# Side-chain chemistry of a minibinder against a single-stranded DNA-binding protein

The site posed a mixed chemical problem: its strands and loops placed aromatic and aliphatic side chains among charged and polar ones, so a binder had to cover nonpolar surface without leaving buried charges unpaired. The target was a single-stranded DNA-binding protein from unclassified Holdemania.

Target sequence: MINTVICSGKIGTDLIYNKTAKGDSYAFLKLAVPKRYLGDENRNTHVLIQFNCYGKVADNAFEYAVKGDFCEVQGHVDLDRKRGIMLVADSIRFVSGSRREPADKLGGEEFKGVDDYE

Starting design: GPEEEIEDMKAGHPPESFILMAAYNEAVNAGKSDREVDRLFSEIERYDKSFQKRLSAAVDAAQ

Predicted complex (target, then binder):
Amino acid sequence: MINTVICSGKIGTDLIYNKTAKGDSYAFLKLAVPKRYLGDENRNTHVLIQFNCYGKVADNAFEYAVKGDFCEVQGHVDLDRKRGIMLVADSIRFVSGSRREPADKLGGEEFKGVDDYE
Amino acid sequence: GPEEEIEDMKAGHPPESFILMAAYNEAVNAGKSDREVDRLFSEIERYDKSFQKRLSAAVDAAQ
Repeated sequence: MINTVICSGKIGTDLIYNKTAKGDSYAFLKLAVPKRYLGDENRNTHVLIQFNCYGKVADNAFEYAVKGDFCEVQGHVDLDRKRGIMLVADSIRFVSGSRREPADKLGGEEFKGVDDYE
Repeated sequence: GPEEEIEDMKAGHPPESFILMAAYNEAVNAGKSDREVDRLFSEIERYDKSFQKRLSAAVDAAQ
């Protein structure tokens, strides 16, 4: 039986996370996922997709998720009585520092758009 | 009470969050200006901050 969704992209917003007194951890990860069809090469063609994270997956996201970093999510589709279809993360691979900060690429004609290298 | 709010929040964002994300995604899909797309993204960020604050308060109240 197959119930799998796989998405990759940049973490679009700060992680929503909490842990209850009972020890239940949960998080909501919003991922900027590239559109399947790309019609405009001059525009960012990403959509925001939310993954619900629970337990250890949520705790790991709390530890490693950084807005702007790249990550890869494997999860599954579930159904909530109140919210309908939801995506649940089963595993996440975080790519630390993938948001790329400008380091030493300053000055000169060649670097007029240094912020374009993100 | 706080416990009920926590259980509801664990299922995901309220429908309002999905409406904001849908508006953002529709603007991206329609090729709207960077200004309009950025404005919609900012609305999502403001909502998320408010939601996180409300969630944290509910958890604190349950302890």

The starting minibinder presented two helices to the site, and each trial altered the running best. All structures and binding outcomes were predictions, with no experimental measurement behind them.

## Trial 1: P14F + D38E

P14F + D38E improved predicted target engagement and became the running best. In the binder's first helix, Pro14 had only grazed target Arg83, whereas Phe14 packed against target Phe28, Asn52, Arg83 and Met86. Neither acid at binder position 38 made a lasting contact. The aromatic ring was the likelier contributor, although it was not tested alone.

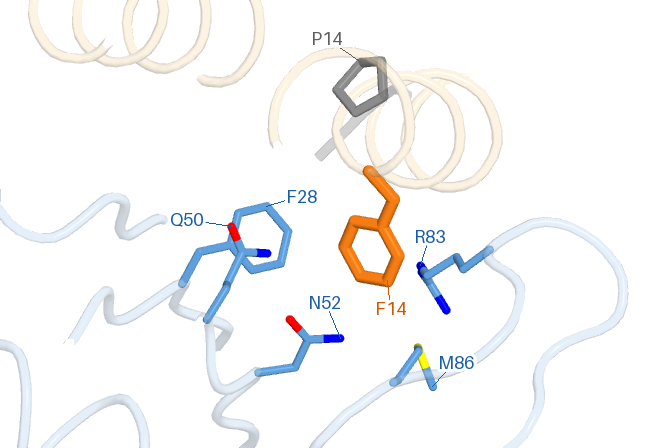
P14F near target Phe28, Asn52, Arg83 and Met86, with the old binder laid onto the new pose (old side chain gray, new orange, target residues blue). Dashes in these pictures mark polar contacts in a single prediction; the text goes by what most predictions agree on, which may be fewer bonds.

## Trial 2: E3I + Q52L

The predicted verdict on E3I + Q52L was a severely impaired binder, which could not be placed reliably and was discarded. Binder Glu3 had merely brushed target Lys22, but binder Gln52 had rested on target Ile16 and hydrogen-bonded to the backbone of Tyr17. Leucine's inability to make that bond may have mattered.

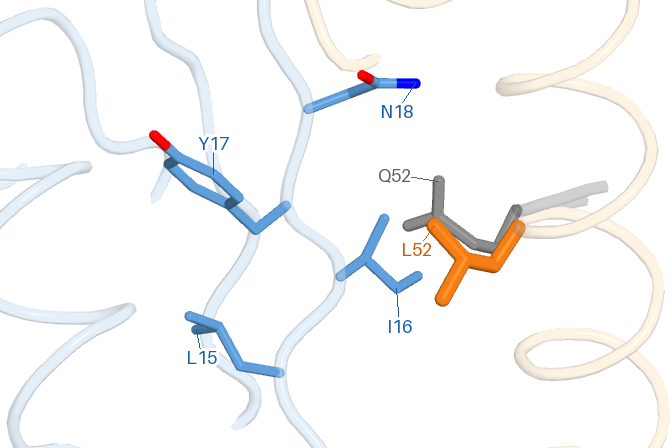
Q52L beside target Ile16, Tyr17 and Asn18.

## Trial 3: A11L + F14I

A11L + F14I was predicted to be neutral for binding and was not adopted. Binder residue 11 shifted from target Lys82 to Arg83, while binder Ile14 kept target Phe28, Arg83 and Met86 but lost Asn52. In this pairing, a branched hydrophobe apparently could substitute for the ring.

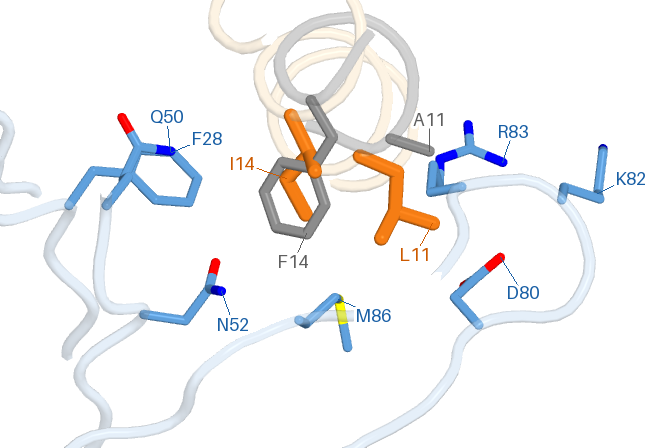
A11L + F14I among target Phe28, Asn52, Lys82, Arg83 and Met86.

## Trial 4: E7R

E7R made the binder far less sticky in the prediction and was rejected. Neither side chain at this first-helix position held a steady contact, but binder Phe14 lost target Asn52 and Met86. Reversing the charge near target Arg83 may have disturbed the fit indirectly.

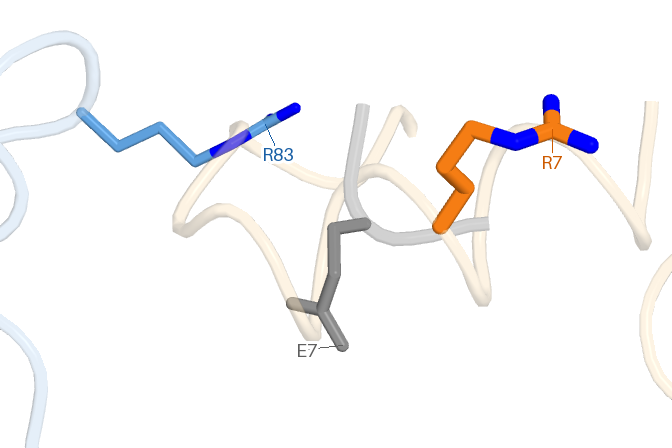
E7R with target Arg83.

## Trial 5: L55W

The model suggested that L55W raised affinity, and it was carried forward. In the binder's second helix, Leu55 had lain against target Asn18 and Tyr26; tryptophan kept both and also reached Ile16 and Phe28. The broad indole presumably covered this largely nonpolar strand surface more fully. Elsewhere, binder Met21 gained target Ile49, and binder Tyr24 engaged target His46.

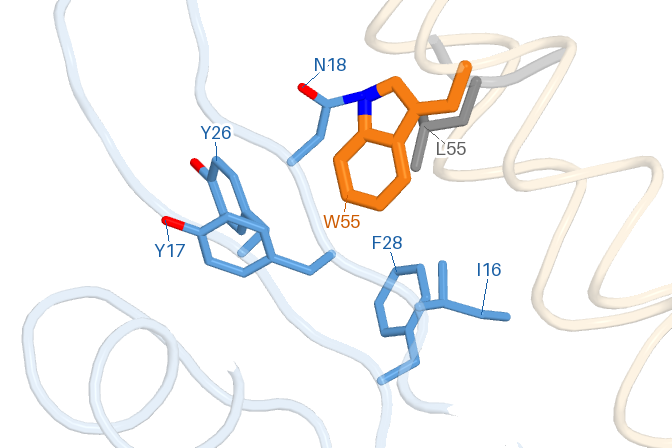
L55W against target Ile16, Asn18, Tyr26 and Phe28.

## Trial 6: F18Y + E45D

With F18Y + E45D, computed engagement fell sharply, and the running best stood. Binder residue 18 was marginal with either ring. Binder Asp45 preserved the salt bridge that Glu45 had made with target Lys67 but lay near target Asp14, while binder Phe14 lost target Arg83. Repulsion between the acids was one possible cost.

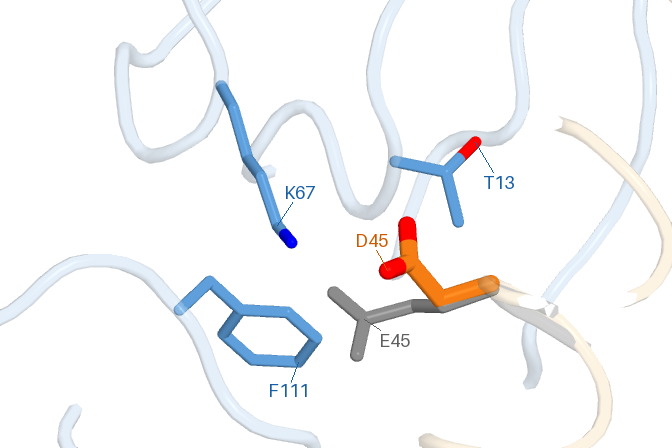
E45D near target Thr13, Lys67 and Phe111.

## Trial 7: P15L + E16Q

P15L + E16Q gave a binder predicted to be improved, and both replacements were kept. Binder Pro15 had lacked a stable partner, whereas Leu15 packed on target Arg83; binder residue 16 had none before or after. Leucine may have covered the arginine's aliphatic stem, and removing proline may have steadied the helix.

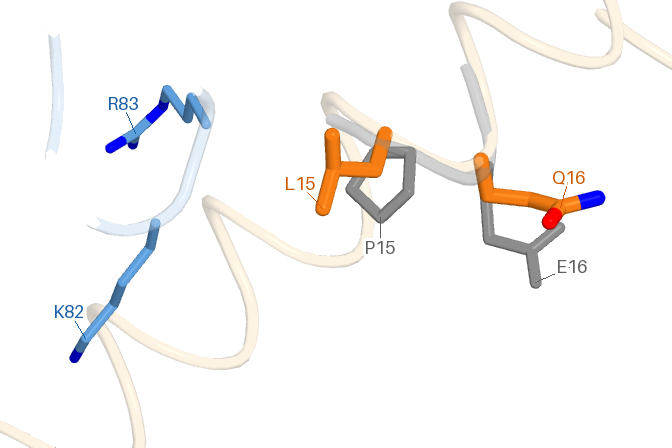
P15L + E16Q with target Lys82 and Arg83.

## Trial 8: E45K + S56L

For E45K + S56L the computed call was unfavorable, and the pair was dropped. Lysine at binder position 45 turned the salt bridge with target Lys67 into a meeting of like charges, a plausible cause. Binder residue 56 only skimmed target Asn18 in either form.

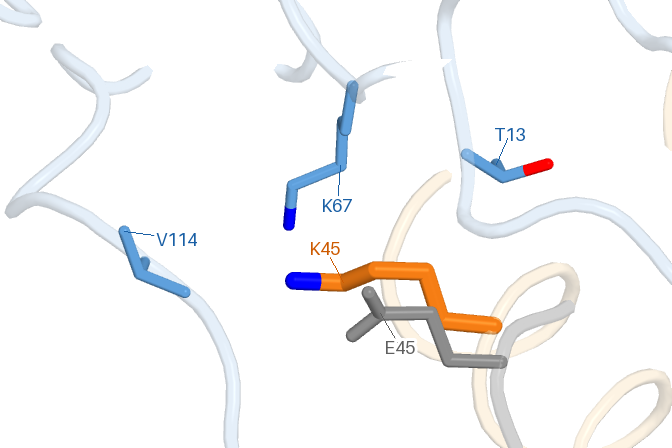
E45K near target Thr13, Lys67 and Val114.

## Trial 9: D8N

D8N left the modelled binder about as sticky as the running best, which stood. Binder Asp8 had formed a salt bridge with target Lys82, and asparagine offered a hydrogen bond instead. A neutral polar partner seemed sufficient for this loop lysine.

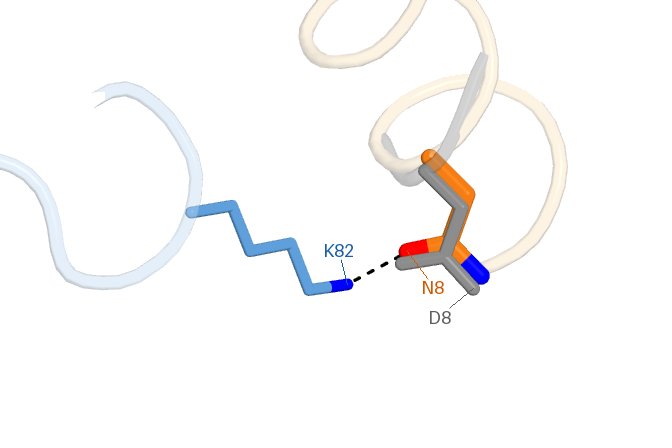
D8N beside target Lys82.

## Trial 10: L15I + N25D

The model indicated lower affinity for L15I + N25D, which was not retained. Binder Ile15 lost leucine's contact with target Arg83. Binder Asn25 had packed on target Val47 and Leu48 and hydrogen-bonded to the Leu48 backbone; aspartate turned to target Lys35 and Asn44 instead. The new salt bridge apparently did not repay these losses.

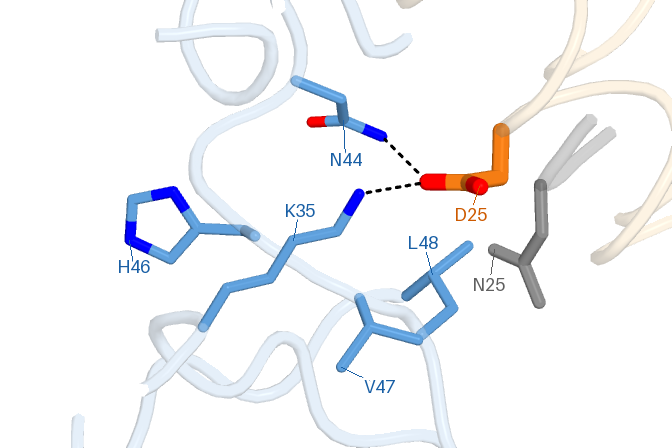
N25D among target Lys35, Asn44, Val47 and Leu48.

## Trial 11: E38V + Q63L

Predicted engagement dropped steeply with E38V + Q63L, which yielded no dependable binding arrangement and was set aside. Binder Glu38 had scarcely reached target Tyr117, and the binder's terminal Gln63 had no regular partner, so their contacts did not explain the result.

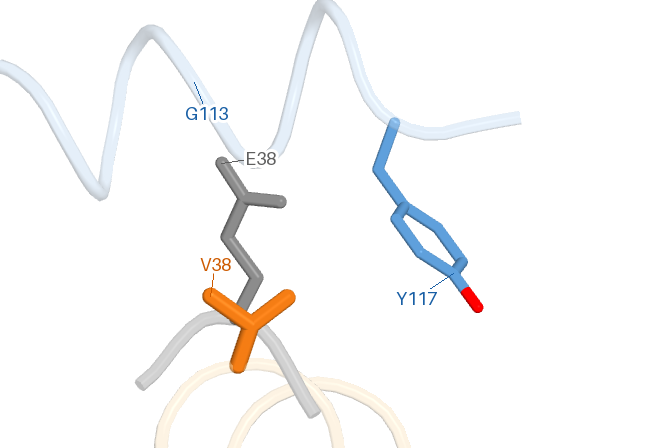
E38V near target Gly113 and Tyr117, with the variant laid onto the earlier design's pose.

## Trial 12: E38F

The computed verdict on E38F was a greatly impaired binder, and glutamate stayed. Like glutamate, the ring only grazed target Tyr117, but binder Phe14 lost target Phe28 and binder Met21 lost target Ile49. A hydrophobe at this second-helix position seemed to unsettle the wider interface.

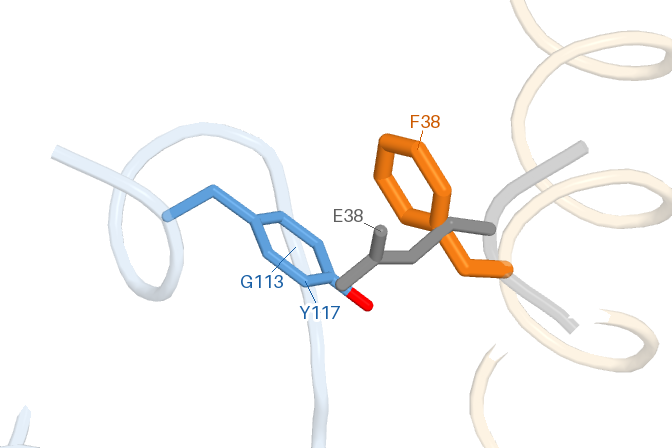
E38F near target Gly113 and Tyr117.

## Trial 13: D8W + M21Q

D8W + M21Q was predicted to be strongly unfavorable and was discarded. Binder Trp8 exchanged the salt bridge with target Lys82 for packing. Binder Gln21 kept target Lys30 and Leu48 but lost methionine's contacts with Ile49 and Gln50. Either the missing polar partner or the poorer strand coverage could have been responsible.

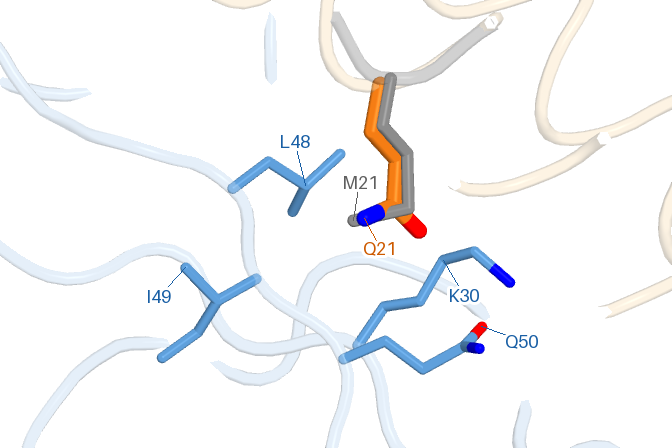
M21Q against target Lys30, Leu48, Ile49 and Gln50.

## Trial 14: F14Y + E45P

F14Y + E45P rendered the modelled binder less sticky and was not kept. Binder Tyr14 retained phenylalanine's partners and added a hydrogen bond to the backbone of target Ile85. Binder Pro45 abolished the salt bridge with target Lys67 and may have strained the second helix, making it the likelier liability.

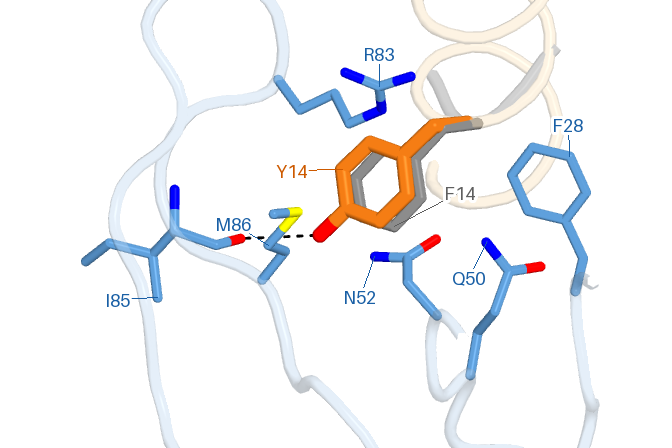
F14Y among target Phe28, Asn52, Arg83, Ile85 and Met86.

## Trial 15: E38D

The model left affinity about where it was with E38D, so the running best stood. Binder Asp38 brushed target Gly108 instead of Tyr117. Given the valine and phenylalanine variants, charge or polarity appeared to matter more here than any particular contact.

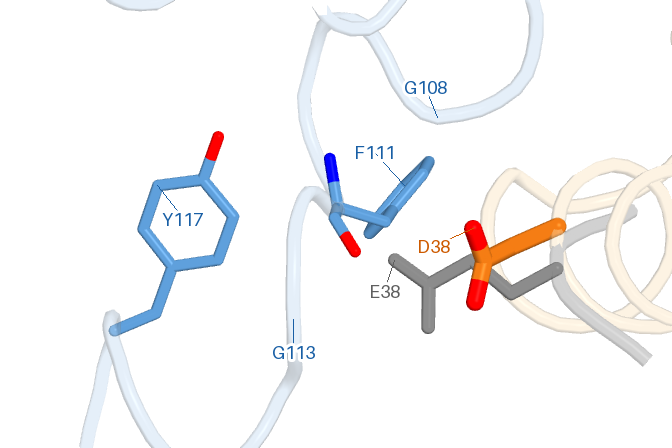
E38D near target Gly108, Phe111, Gly113 and Tyr117.

## Trial 16: S17E + I44V

S17E + I44V greatly reduced predicted engagement and was rejected. Where binder Ser17 had made only slight contact, glutamate formed a salt bridge with target Lys30, on which binder residue 44 still packed. However, binder Phe14 lost target Phe28 and Asn52, and binder Leu15 lost target Arg83. The longer acid may have displaced the first helix.

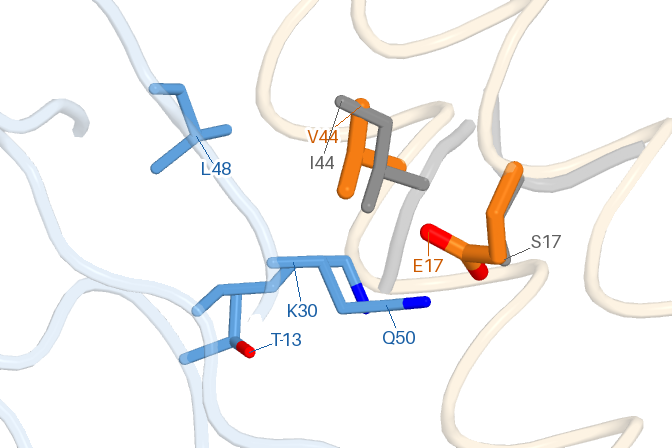
S17E + I44V around target Lys30, Leu48 and Gln50.

## Trial 17: M21Y + Q52Y

The predicted verdict on M21Y + Q52Y was a heavily impaired binder, and neither replacement was kept. Of methionine's partners, binder Tyr21 retained only target Leu48. Binder Tyr52 stayed on target Ile16 but lost the hydrogen bond to the Tyr17 backbone. Rigid rings probably fitted less well than the flexible originals, although their effects were not separated.

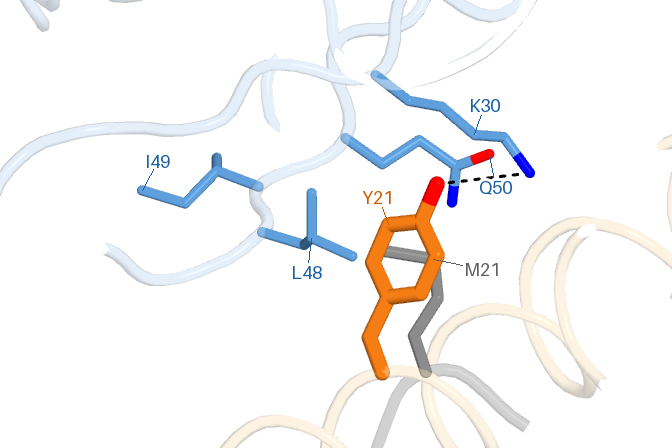
M21Y against target Lys30, Leu48, Ile49 and Gln50.

## Trial 18: K10Q + H13F

For K10Q + H13F the computed call was favorable, and it became the running best. Binder Gln10 stayed on target Tyr26 while removing lysine's positive charge from the vicinity of target Arg83. Binder Phe13, like histidine, packed on target Phe28, although binder Phe51 lost that contact. Reduced repulsion, a more hydrophobic ring, or both may have helped.

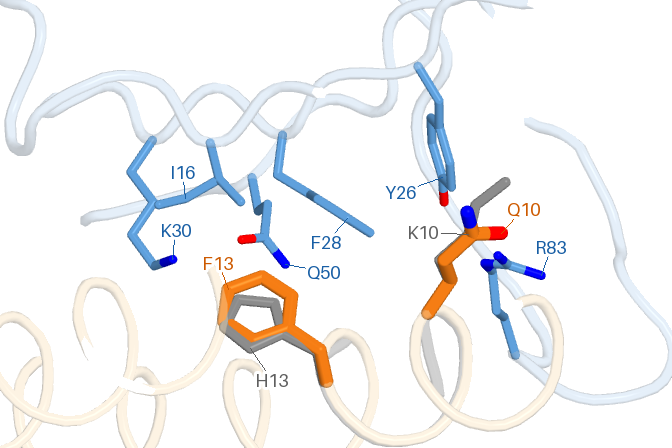
K10Q + H13F among target Tyr26, Phe28, Lys30 and Arg83.

## The resulting design

The best design combined K10Q + H13F + P14F + P15L + E16Q + D38E + L55W. It was predicted to bind far better than the start, with a confidently modelled interface.

Final sequence: GPEEEIEDMQAGFFLQSFILMAAYNEAVNAGKSDREVERLFSEIERYDKSFQKRWSAAVDAAQ

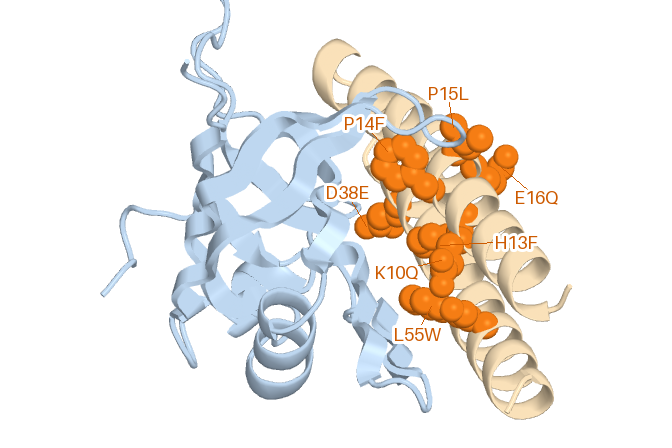
The final complex, with the target pale blue, the binder pale orange and side chains differing from the start as orange spheres.

## What the target asked of a binder

The predictions favored broad hydrophobic coverage around target Phe28, supplied by binder Phe13, Phe14 and Trp55, with Leu15 against target Arg83. Tryptophan at position 55 was the only gain traced to a single replacement. Flexible binder Met21, together with Tyr24, covered the target strand from His46 to Gln50.

The favored designs also kept amides at binder positions 25 and 52 for target backbone hydrogen bonds, a small residue at 17, and Glu45 and Asp48 opposite target Lys67 and Lys30. Position 8 accepted aspartate or asparagine, and position 38 either acid.

The predictions argued against positive charge at binder positions 7, 10 and 45, hydrophobes at 38, and replacing Met21 or Gln52, although much of this evidence came from paired replacements. A new salt bridge was no assurance of better predicted binding when existing packing was lost.